Target, the ethyl tert-butyl ether degradation protein EthD from an unclassified Microbacterium: MSDTEVKGLLMVQMEVAPEDVAELDAWYWEEHIPERLACPGFLSARRFQMADGSPKFVALYELDGIGALETSEYRHVIENSTARTKAVGRMATITRVEYVELHDPAPQGEPAAP

Starting binder, a 119-residue nanobody: QVKLQESGGGLVQPGGSLRLSCASSVPISSLIVMGWYRQAPGKQRELVAGISNRGRTKYADSVKGRFTISRDDAKNTVFLQMNSLTTEDTAVYYCNAFYLNNGIFKLYWGQGTQVTVSS

The predicted pose of the binder on its target:
């Protein structure tokens, strides 16, 4: 694990019909997040729902670097998705975005203001 | 912190059986999914079997019908019964556990146990 590589973040947003929320949640919990976290470079995951309670969710995966998305292990799980994962893909509107961590320029000394 | 300890590996002849155990430092009822992965020399680590805290199981196609994952909450242990072993099953077998703490999902790994199938 290189400690010089900038960390990454994979954001996956899914919107489903209200009747599909229970299966989306069970699939994430039982299968999808464990499968992703088993890939090298996937460090952790968090899930959030729209604050108004609508059935729109985001999963955030912390990555050791954006290269985690190019490993043979990750390609394998993507290319060999389960029937359950394919079914979730048909019931959801999905947005997927990849980010790199910004470096804080490390503020020094006393705060200037306010 | 979740600590996992594998045991039960060893040398076995083709057609033989082994039972792997994975003991947990925390109650396994609190672990969402536990499972076994394996890695042969020169190969990538691959899923073998998994079991959720609700009892749902999953198997790799290459082991289906030969391997059985089970859990014993009272012993705080997950087992992998491996039958009809072949040389292609030779690998280091790793136990893992998927845990949610303060809204963060993390996966914990054991250190592995060697399984060698050889005549």
């Amino acid at each position: 694990m290189s400690d010089t590589e900038v960390k990454g973040l994979l954001m996956v947003q899914m919107e489903v019909a209200p009747e599909d929320v229970a299966e989306l949640d069970a699939w994430y919990w039982e299968e999808h997040i464990p499968e992703r976290l088993a890939c090298p470079g996937f460090l952790s995951a968090r899930r959030f729902q729209m604050a108004d309670g609508s059935p729109k969710f985001v999963a955030l995966y912390e990555l050791d670097g954006i290269g985690a998305l190019e490993t043979s292990e990750y390609r394998h799980v993507i290319e060999n998705s389960t029937a359950r994962t394919k079914a979730v893909g048909r019931m959801a509107t999905i947005t997927r975005v990849e980010y790199v961590e910004l470096h804080d320029p490390a503020p020094q000394g006393e705060p200037a203001a306010p | 912190q979740v600590k996992l300890q594998e045991s039960g590996g060893g040398l076995v002849q083709p057609g033989g059986s082994l039972r792997l155990s994975c003991a947990s430092s925390v109650p396994i009822s609190s672990l969402i999914v536990m499972g076994w992965y394996r890695q042969a020399p020169g190969k990538q680590r691959e899923l073998v079997a998994g079991i959720s805290n609700r009892g749902r199981t999953k198997y790799a196609d290459s082991v289906k019908g030969r391997f059985t994952i089970s859990r014993d909450d009272a012993k705080n242990t997950v087992f992998l019964q491996m039958n009809s072993l072949t040389t292609e099953d030779t690998a280091v077998y790793y136990c893992n556990a998927f845990y949610l703490n303060n809204g963060i999902f993390k996966l914990y790994w054991g250190q592995g146990t060697q399984v060698t199938v050889s005549s």

The site centres on a helical stretch of the target carrying hydrophobic Trp29, Ile33, Pro34, Leu37 and Ala38 alongside acidic Glu30, Glu31 and Glu35, together with a strand that includes Ser44 to Arg47. The starting binder meets Trp29 with CDR1 and CDR3, the glutamates mainly with CDR2, and the strand with CDR3. Numbering is sequential along each chain and follows no antibody scheme.

All structures and outcomes here come from computed predictions, not from measurements of binding. The parent sequence in each round is the best design so far.

## Round 1: position 54

Scoring of arginine 54 to tyrosine against the target places it below the parent sequence. In the parent, this CDR2 arginine only grazes target Glu30, and the variant cannot be positioned reliably. A positive charge near the glutamates may matter even with little direct contact. Arg54 stays.

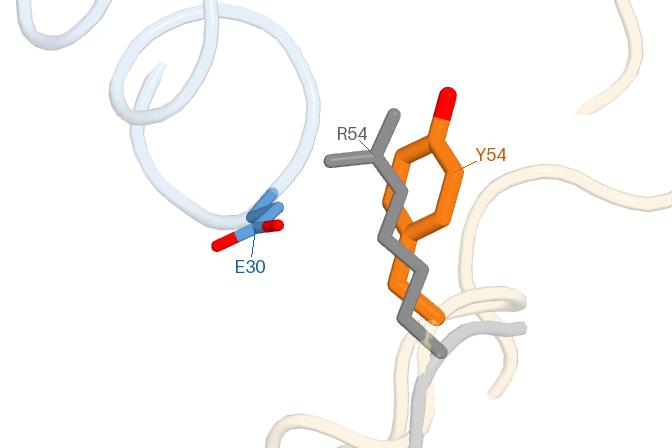
Arginine 54 to tyrosine beside target Glu30, with the old side chain gray, the new one orange and target residues blue. Dashes in these pictures mark polar contacts in a single prediction; a bond that most other predictions lack is treated as absent in the text.

## Round 2: position 58

As a variant of the parent sequence, lysine 58 to arginine is predicted to be a stronger binder. The CDR2 lysine forms a salt bridge with target Glu35. Arginine keeps it and also rests against and pairs with Glu31, probably because its broad guanidinium group can span neighbouring carboxylates. The change is carried forward.

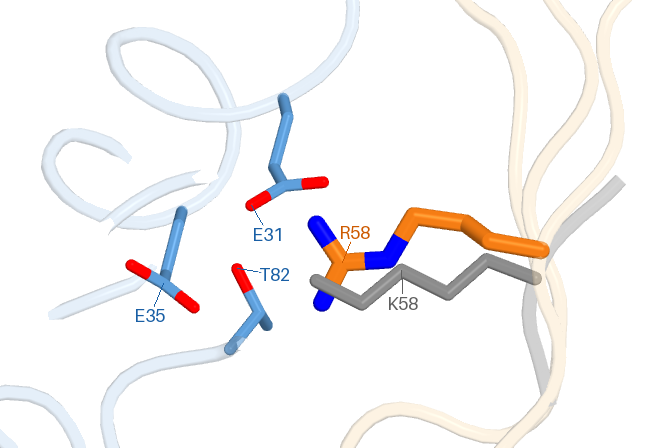
Lysine 58 to arginine, with target Glu31, Glu35 and Thr82.

## Round 3: positions 54 and 58

For the variant combining arginine 54 to lysine with arginine 58 to glutamate, predicted affinity falls sharply. No dependable binding mode emerges. Glutamate puts a negative charge where Arg58 paired with target Glu31 and Glu35, so repulsion is plausible, although the lysine may also contribute. Both arginines stay.

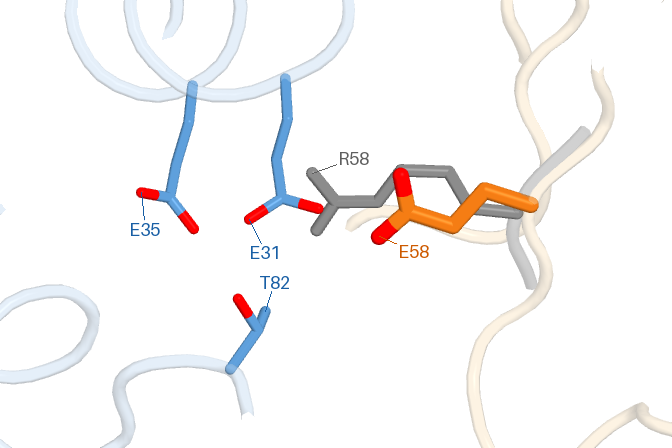
Arginine 58 to glutamate, with target Glu31, Glu35 and Thr82.

## Round 4: position 104

Scoring places isoleucine 104 to methionine about level with the parent sequence. The CDR3 isoleucine lies against target Arg46. The longer methionine also reaches Ser44, but binder Phe105 loses touch with target Ile33, and the gain and loss may cancel. Ile104 is retained.

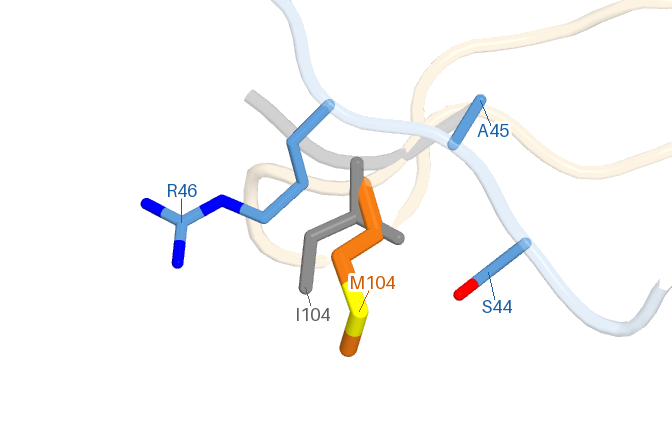
Isoleucine 104 to methionine, with target Ser44, Ala45 and Arg46.

## Round 5: position 52

Serine 52 to lysine is predicted to give a much weaker binder than the parent sequence. The CDR2 serine sits against target Glu30, and with lysine the placement of the binder becomes uncertain. The charge looks complementary, but there may be too little room for a long side chain. The change is dropped.

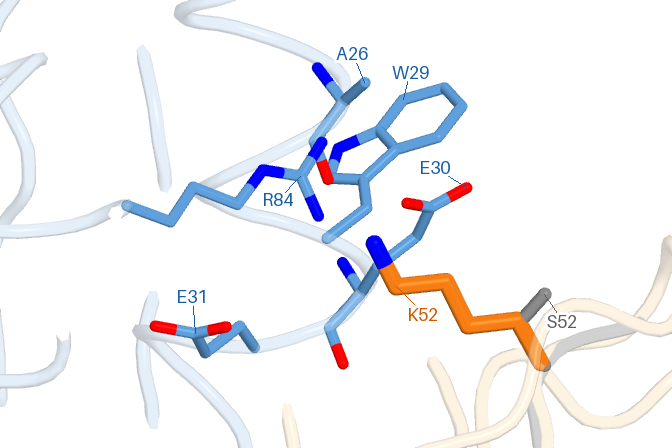
Serine 52 to lysine, overlaid on the parent's pose, with target Ala26, Trp29, Glu30, Glu31 and Arg84.

## Round 6: positions 56 and 105

With arginine 56 to phenylalanine and phenylalanine 105 to tyrosine, predicted affinity rises. In CDR2, Phe56 still lies against target Glu30, giving up the salt bridge but removing a positive charge from beside target Arg84. Binder Arg54 now pairs with Glu30 instead.

In CDR3, Tyr105 keeps contact with target Trp29 and Ala45, including the backbone hydrogen bond to Ala45, but loses Ile33 and Arg47. The gain cannot be assigned to either change, and both are carried forward.

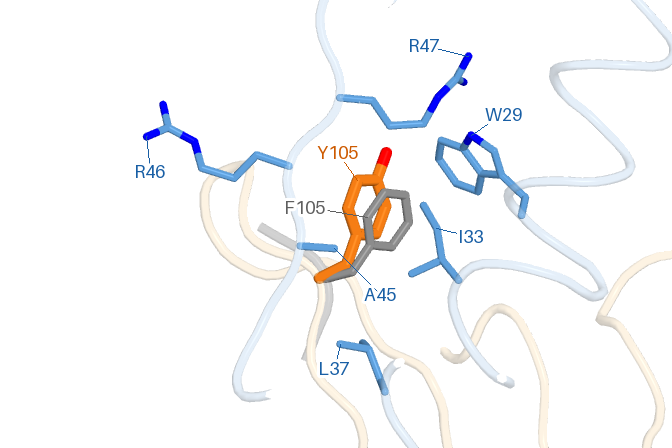
Phenylalanine 105 to tyrosine, with target Trp29, Ile33, Leu37, Ala45, Arg46 and Arg47.

## Round 7: position 52

Scoring of serine 52 to histidine places it far below the parent sequence. Serine's contact with target Glu30 gives way to a complex that cannot be modelled with confidence. A ring fares as poorly as lysine did, which suggests a limit on size. Ser52 stays.

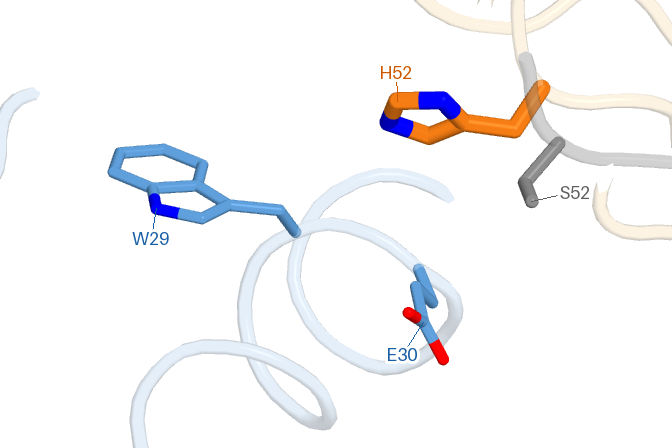
Serine 52 to histidine, with target Trp29 and Glu30.

## Round 8: positions 32 and 58

The variant with isoleucine 32 to valine and arginine 58 to tyrosine is expected to be a much weaker binder. It has no reliable pose. Valine shortens the CDR1 side chain that meets target Trp29, while tyrosine cannot form salt bridges with Glu31 and Glu35. Either could be responsible, and neither is kept.

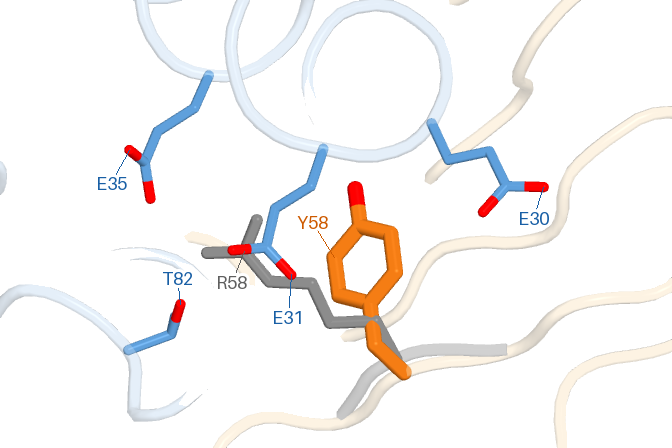
Arginine 58 to tyrosine, overlaid on the parent's pose, with target Glu30, Glu31, Glu35 and Thr82.

## Round 9: position 52

For the serine 52 to tyrosine variant, predicted affinity falls steeply. Again the binder finds no well-defined position. Tyrosine retains a hydroxyl but adds a large ring, so crowding against target Glu30 would account for all three substitutions here. The parent sequence stands.

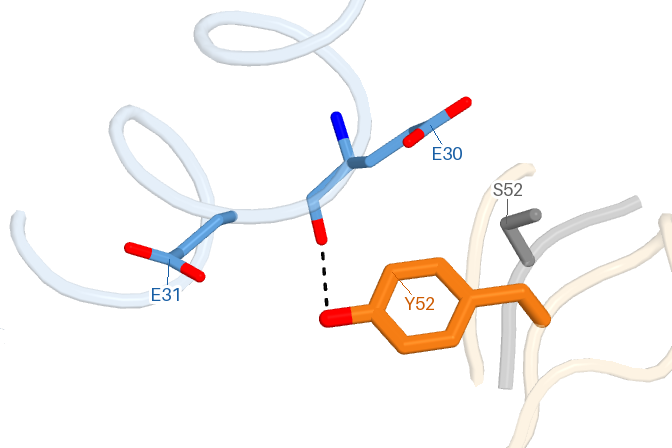
Serine 52 to tyrosine, with target Glu30 and Glu31.

## Round 10: position 32

Scoring places isoleucine 32 to leucine above the parent sequence. Both isomers touch target Trp29, but with leucine, binder Asn53 and Arg54 also reach that ring, and binder Tyr105 trades Trp29 for target Ile33. Moving the branch away from the backbone may let the loops settle more closely around the tryptophan. Leu32 is carried forward.

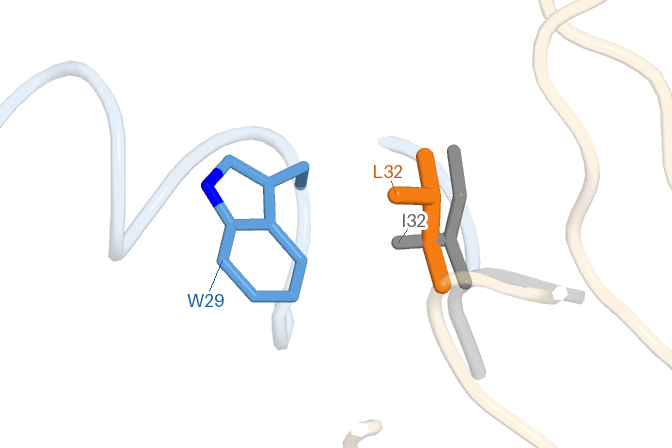
Isoleucine 32 to leucine, with target Trp29.

## Round 11: positions 54 and 105

Arginine 54 to lysine with tyrosine 105 to methionine is predicted to give a weaker binder. Arg54 lies against target Trp29 and pairs with Glu30, despite the nearby positive charge of Arg84, whereas lysine makes no lasting contact. Met105 keeps the backbone bond to target Ala45 and contact with Ile33, but exchanges packing against Ala45 and Arg47 for Trp29 and Leu37.

Elsewhere, binder Ser52 loses its hydrogen bond to Glu30, and Asn53 and Phe98 leave Trp29 as Leu100 reaches it. A looser CDR2 may explain the decline, but the changes are not separated. Both are dropped.

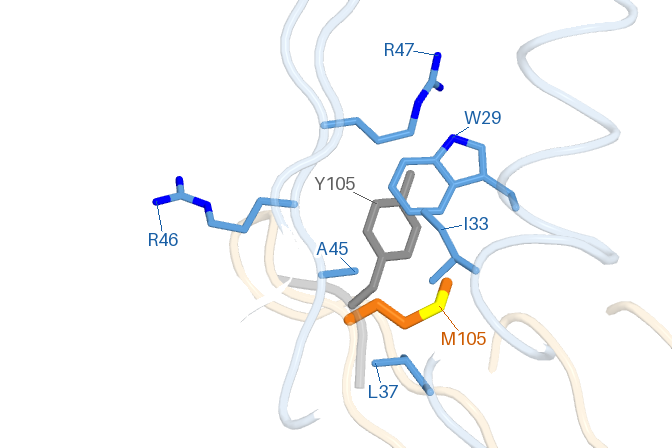
Tyrosine 105 to methionine, with target Trp29, Ile33, Leu37, Ala45, Arg46 and Arg47.

## Round 12: positions 105 and 107

With tyrosine 105 to histidine and leucine 107 to tyrosine, predicted affinity falls sharply. The binding mode is unresolved. Histidine offers a smaller, more polar ring to target Ile33 and Ala45, and tyrosine adds bulk where the CDR3 leucine meets Leu37 and Ala38. Either might disturb this hydrophobic patch, and neither is retained.

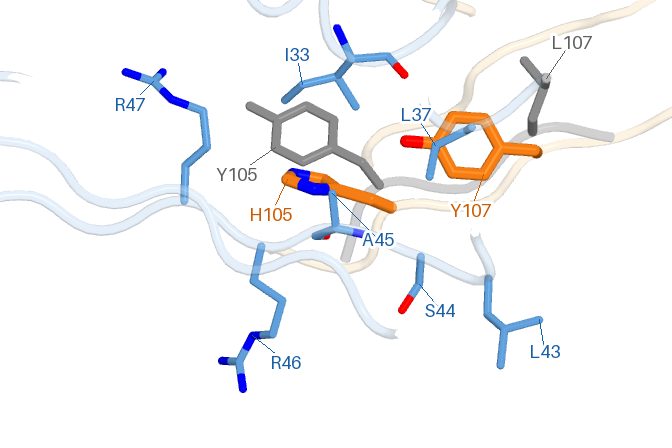
Tyrosine 105 to histidine and leucine 107 to tyrosine, overlaid on the parent's pose, with target Ile33, Leu37 and Leu43 to Arg47.

## Round 13: positions 53 and 105

Scoring of asparagine 53 to serine with tyrosine 105 to phenylalanine places the pair about level with the parent sequence. In CDR2, the shorter Ser53 only brushes target Trp29, while binder Ser52 gains contact with it. Phe105 reproduces the tyrosine's contacts with target Ile33, Ala45 and Arg47, suggesting that the hydroxyl adds little. The parent is unchanged.

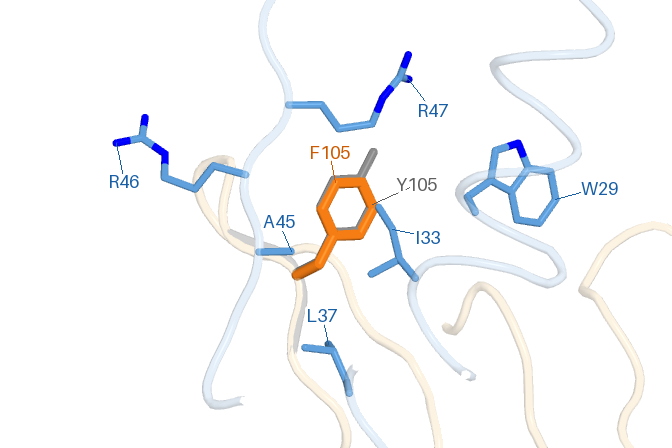
Tyrosine 105 to phenylalanine, with target Trp29, Ile33, Leu37, Ala45, Arg46 and Arg47.

## Round 14: positions 105 and 107

The variant with tyrosine 105 to aspartate and leucine 107 to tryptophan is modelled as a far weaker binder. No trustworthy complex results. Aspartate brings a charge to the nonpolar surface of target Ile33 and Ala45, and tryptophan may be too large beside Leu37 and Ala38. Both changes are discarded.

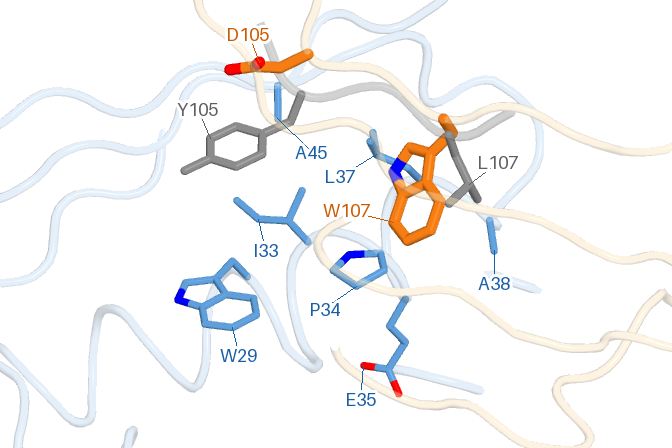
Tyrosine 105 to aspartate and leucine 107 to tryptophan, overlaid on the parent's pose, with target Trp29, Ile33, Pro34, Glu35, Leu37, Ala38 and Ala45.

## Round 15: positions 98 and 99

For phenylalanine 98 to leucine with tyrosine 99 to aspartate, predicted affinity rises markedly. In CDR3, Leu98 keeps the phenylalanine's contacts with target Ile33 and Pro34 but loses Trp29 and Leu37, while binder Ser52 gains Trp29. Neither residue at position 99 consistently touches the target.

The contacts do not explain so large a gain. An effect on loop shape is possible, from either change, and both are carried forward.

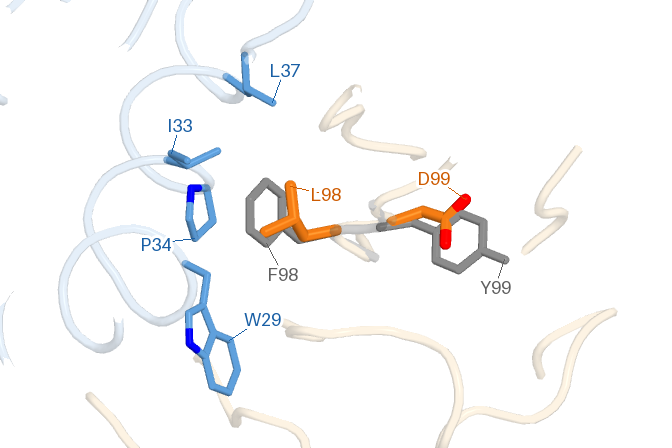
Phenylalanine 98 to leucine and tyrosine 99 to aspartate, with target Trp29, Ile33, Pro34 and Leu37.

## Round 16: positions 56 and 105

Scoring places phenylalanine 56 to tyrosine with tyrosine 105 to aspartate far below the parent sequence. The pose is uncertain. Tyr56 merely adds a hydroxyl to the ring beside target Glu30, whereas Asp105 removes the ring against Ile33, Ala45 and Arg47. The aspartate, shared with round 14, is the likelier cause, though it is not tested alone. Neither change is kept.

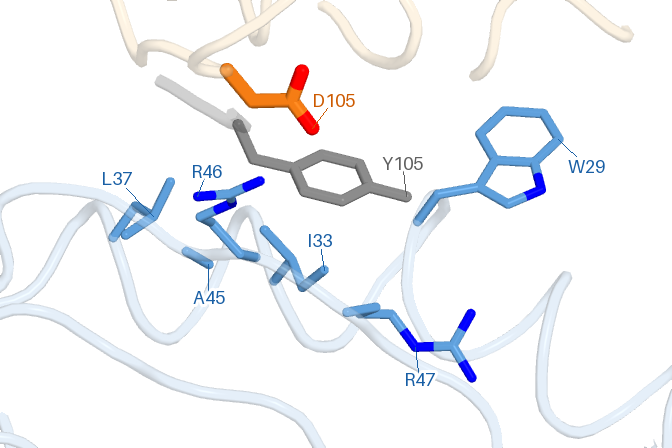
Tyrosine 105 to aspartate, overlaid on the parent's pose, with target Trp29, Ile33, Leu37, Ala45, Arg46 and Arg47.

## Round 17: positions 32 and 107

Leucine 32 to tryptophan with leucine 107 to glycine is predicted to give a much weaker binder. The variant does not dock convincingly. The large indole may crowd target Trp29, and glycine removes the side chain that covers Leu37 and Ala38. Their effects cannot be told apart, and both leucines stay.

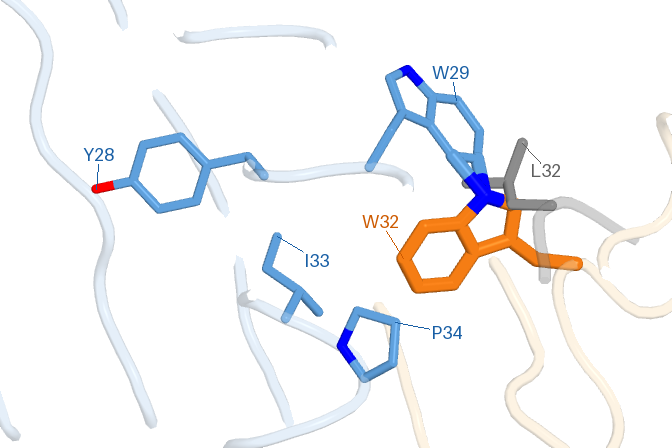
Leucine 32 to tryptophan, with target Tyr28, Trp29, Ile33 and Pro34.

## Round 18: position 56

For the phenylalanine 56 to arginine variant, predicted affinity stays roughly level. Arginine regains its salt bridge with target Glu30 and its closeness to the like-charged Arg84, from which binder Arg54 withdraws. However, binder Ser52 loses its hydrogen bond to Glu30, and Arg58 its salt bridge with Glu35. These effects appear to offset one another, and Phe56 remains.

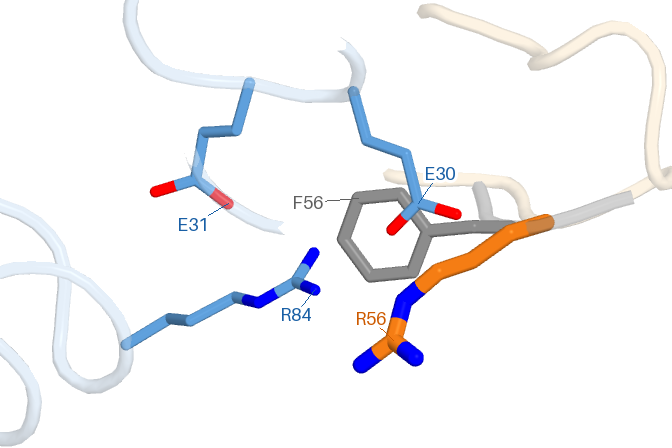
Phenylalanine 56 to arginine, with target Glu30, Glu31 and Arg84.

## Round 19: positions 32 and 33

Scoring of leucine 32 to alanine with valine 33 to tyrosine places the pair below the parent sequence. Ala32 still touches target Trp29, but Tyr33 meets Pro34 in place of the valine's Trp29 and Glu30. Binder Ser52 also loses Trp29, Arg58 its salt bridge with Glu31, and Tyr105 its contact with Arg47. Reshaping CDR1 may unsettle the other loops. Neither change is adopted.

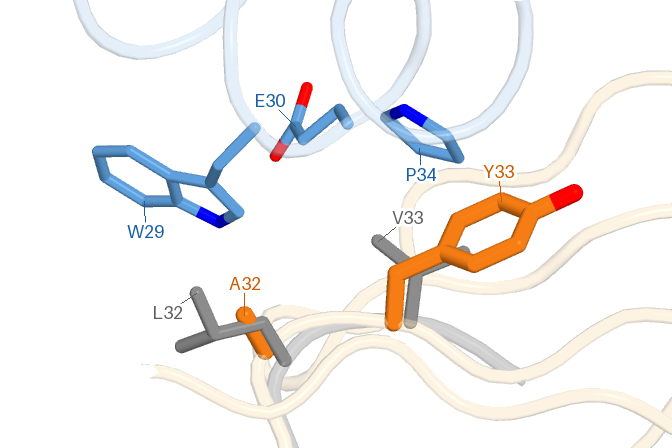
Leucine 32 to alanine and valine 33 to tyrosine, with target Trp29, Glu30 and Pro34.

## The resulting design

The best design overall comes from round 15: QVKLQESGGGLVQPGGSLRLSCASSVPISSLLVMGWYRQAPGKQRELVAGISNRGFTRYADSVKGRFTISRDDAKNTVFLQMNSLTTEDTAVYYCNALDLNNGIYKLYWGQGTQVTVSS

It differs from the start by Leu32, Phe56, Arg58, Leu98, Asp99 and Tyr105. It ranks far above the starting binder, and its interface is predicted with confidence.

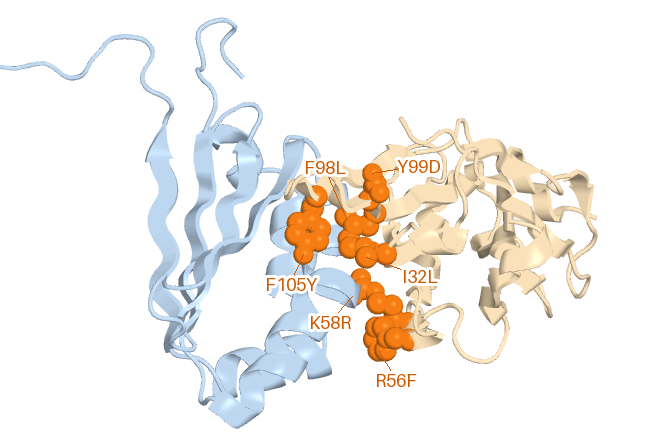
The whole final complex, with the target pale blue, the binder pale orange and side chains that differ from the start as orange spheres.

## What the target wants

Around target Trp29, the predictions favor moderately sized aliphatic residues, with binder Leu32 preferred over isoleucine and Val33 alongside. At target Glu30, Glu31 and Glu35, they favor binder Arg54 and Arg58, with a small, hydrogen-bonding Ser52. Position 56 accepts phenylalanine or arginine.

For the hydrophobic patch and strand, they favor tyrosine or phenylalanine at binder position 105, backbone-bonded to target Ala45, and Leu107 against Leu37 and Ala38. Binder Leu98, facing target Ile33 and Pro34, is supported only as a pair with Asp99, and position 104 takes isoleucine or methionine. Framework Tyr37 and Trp109 meet target Ala38, and Gln44 meets Ser72 and Glu73, but none of these is varied.

The clearest things to avoid are a large side chain at binder position 52 and tyrosine at 54. On the weaker evidence of paired changes, the predictions also disfavor losing the positive charge at 58, placing aspartate or histidine at 105, and making the side chains at 32 or 107 much larger or smaller.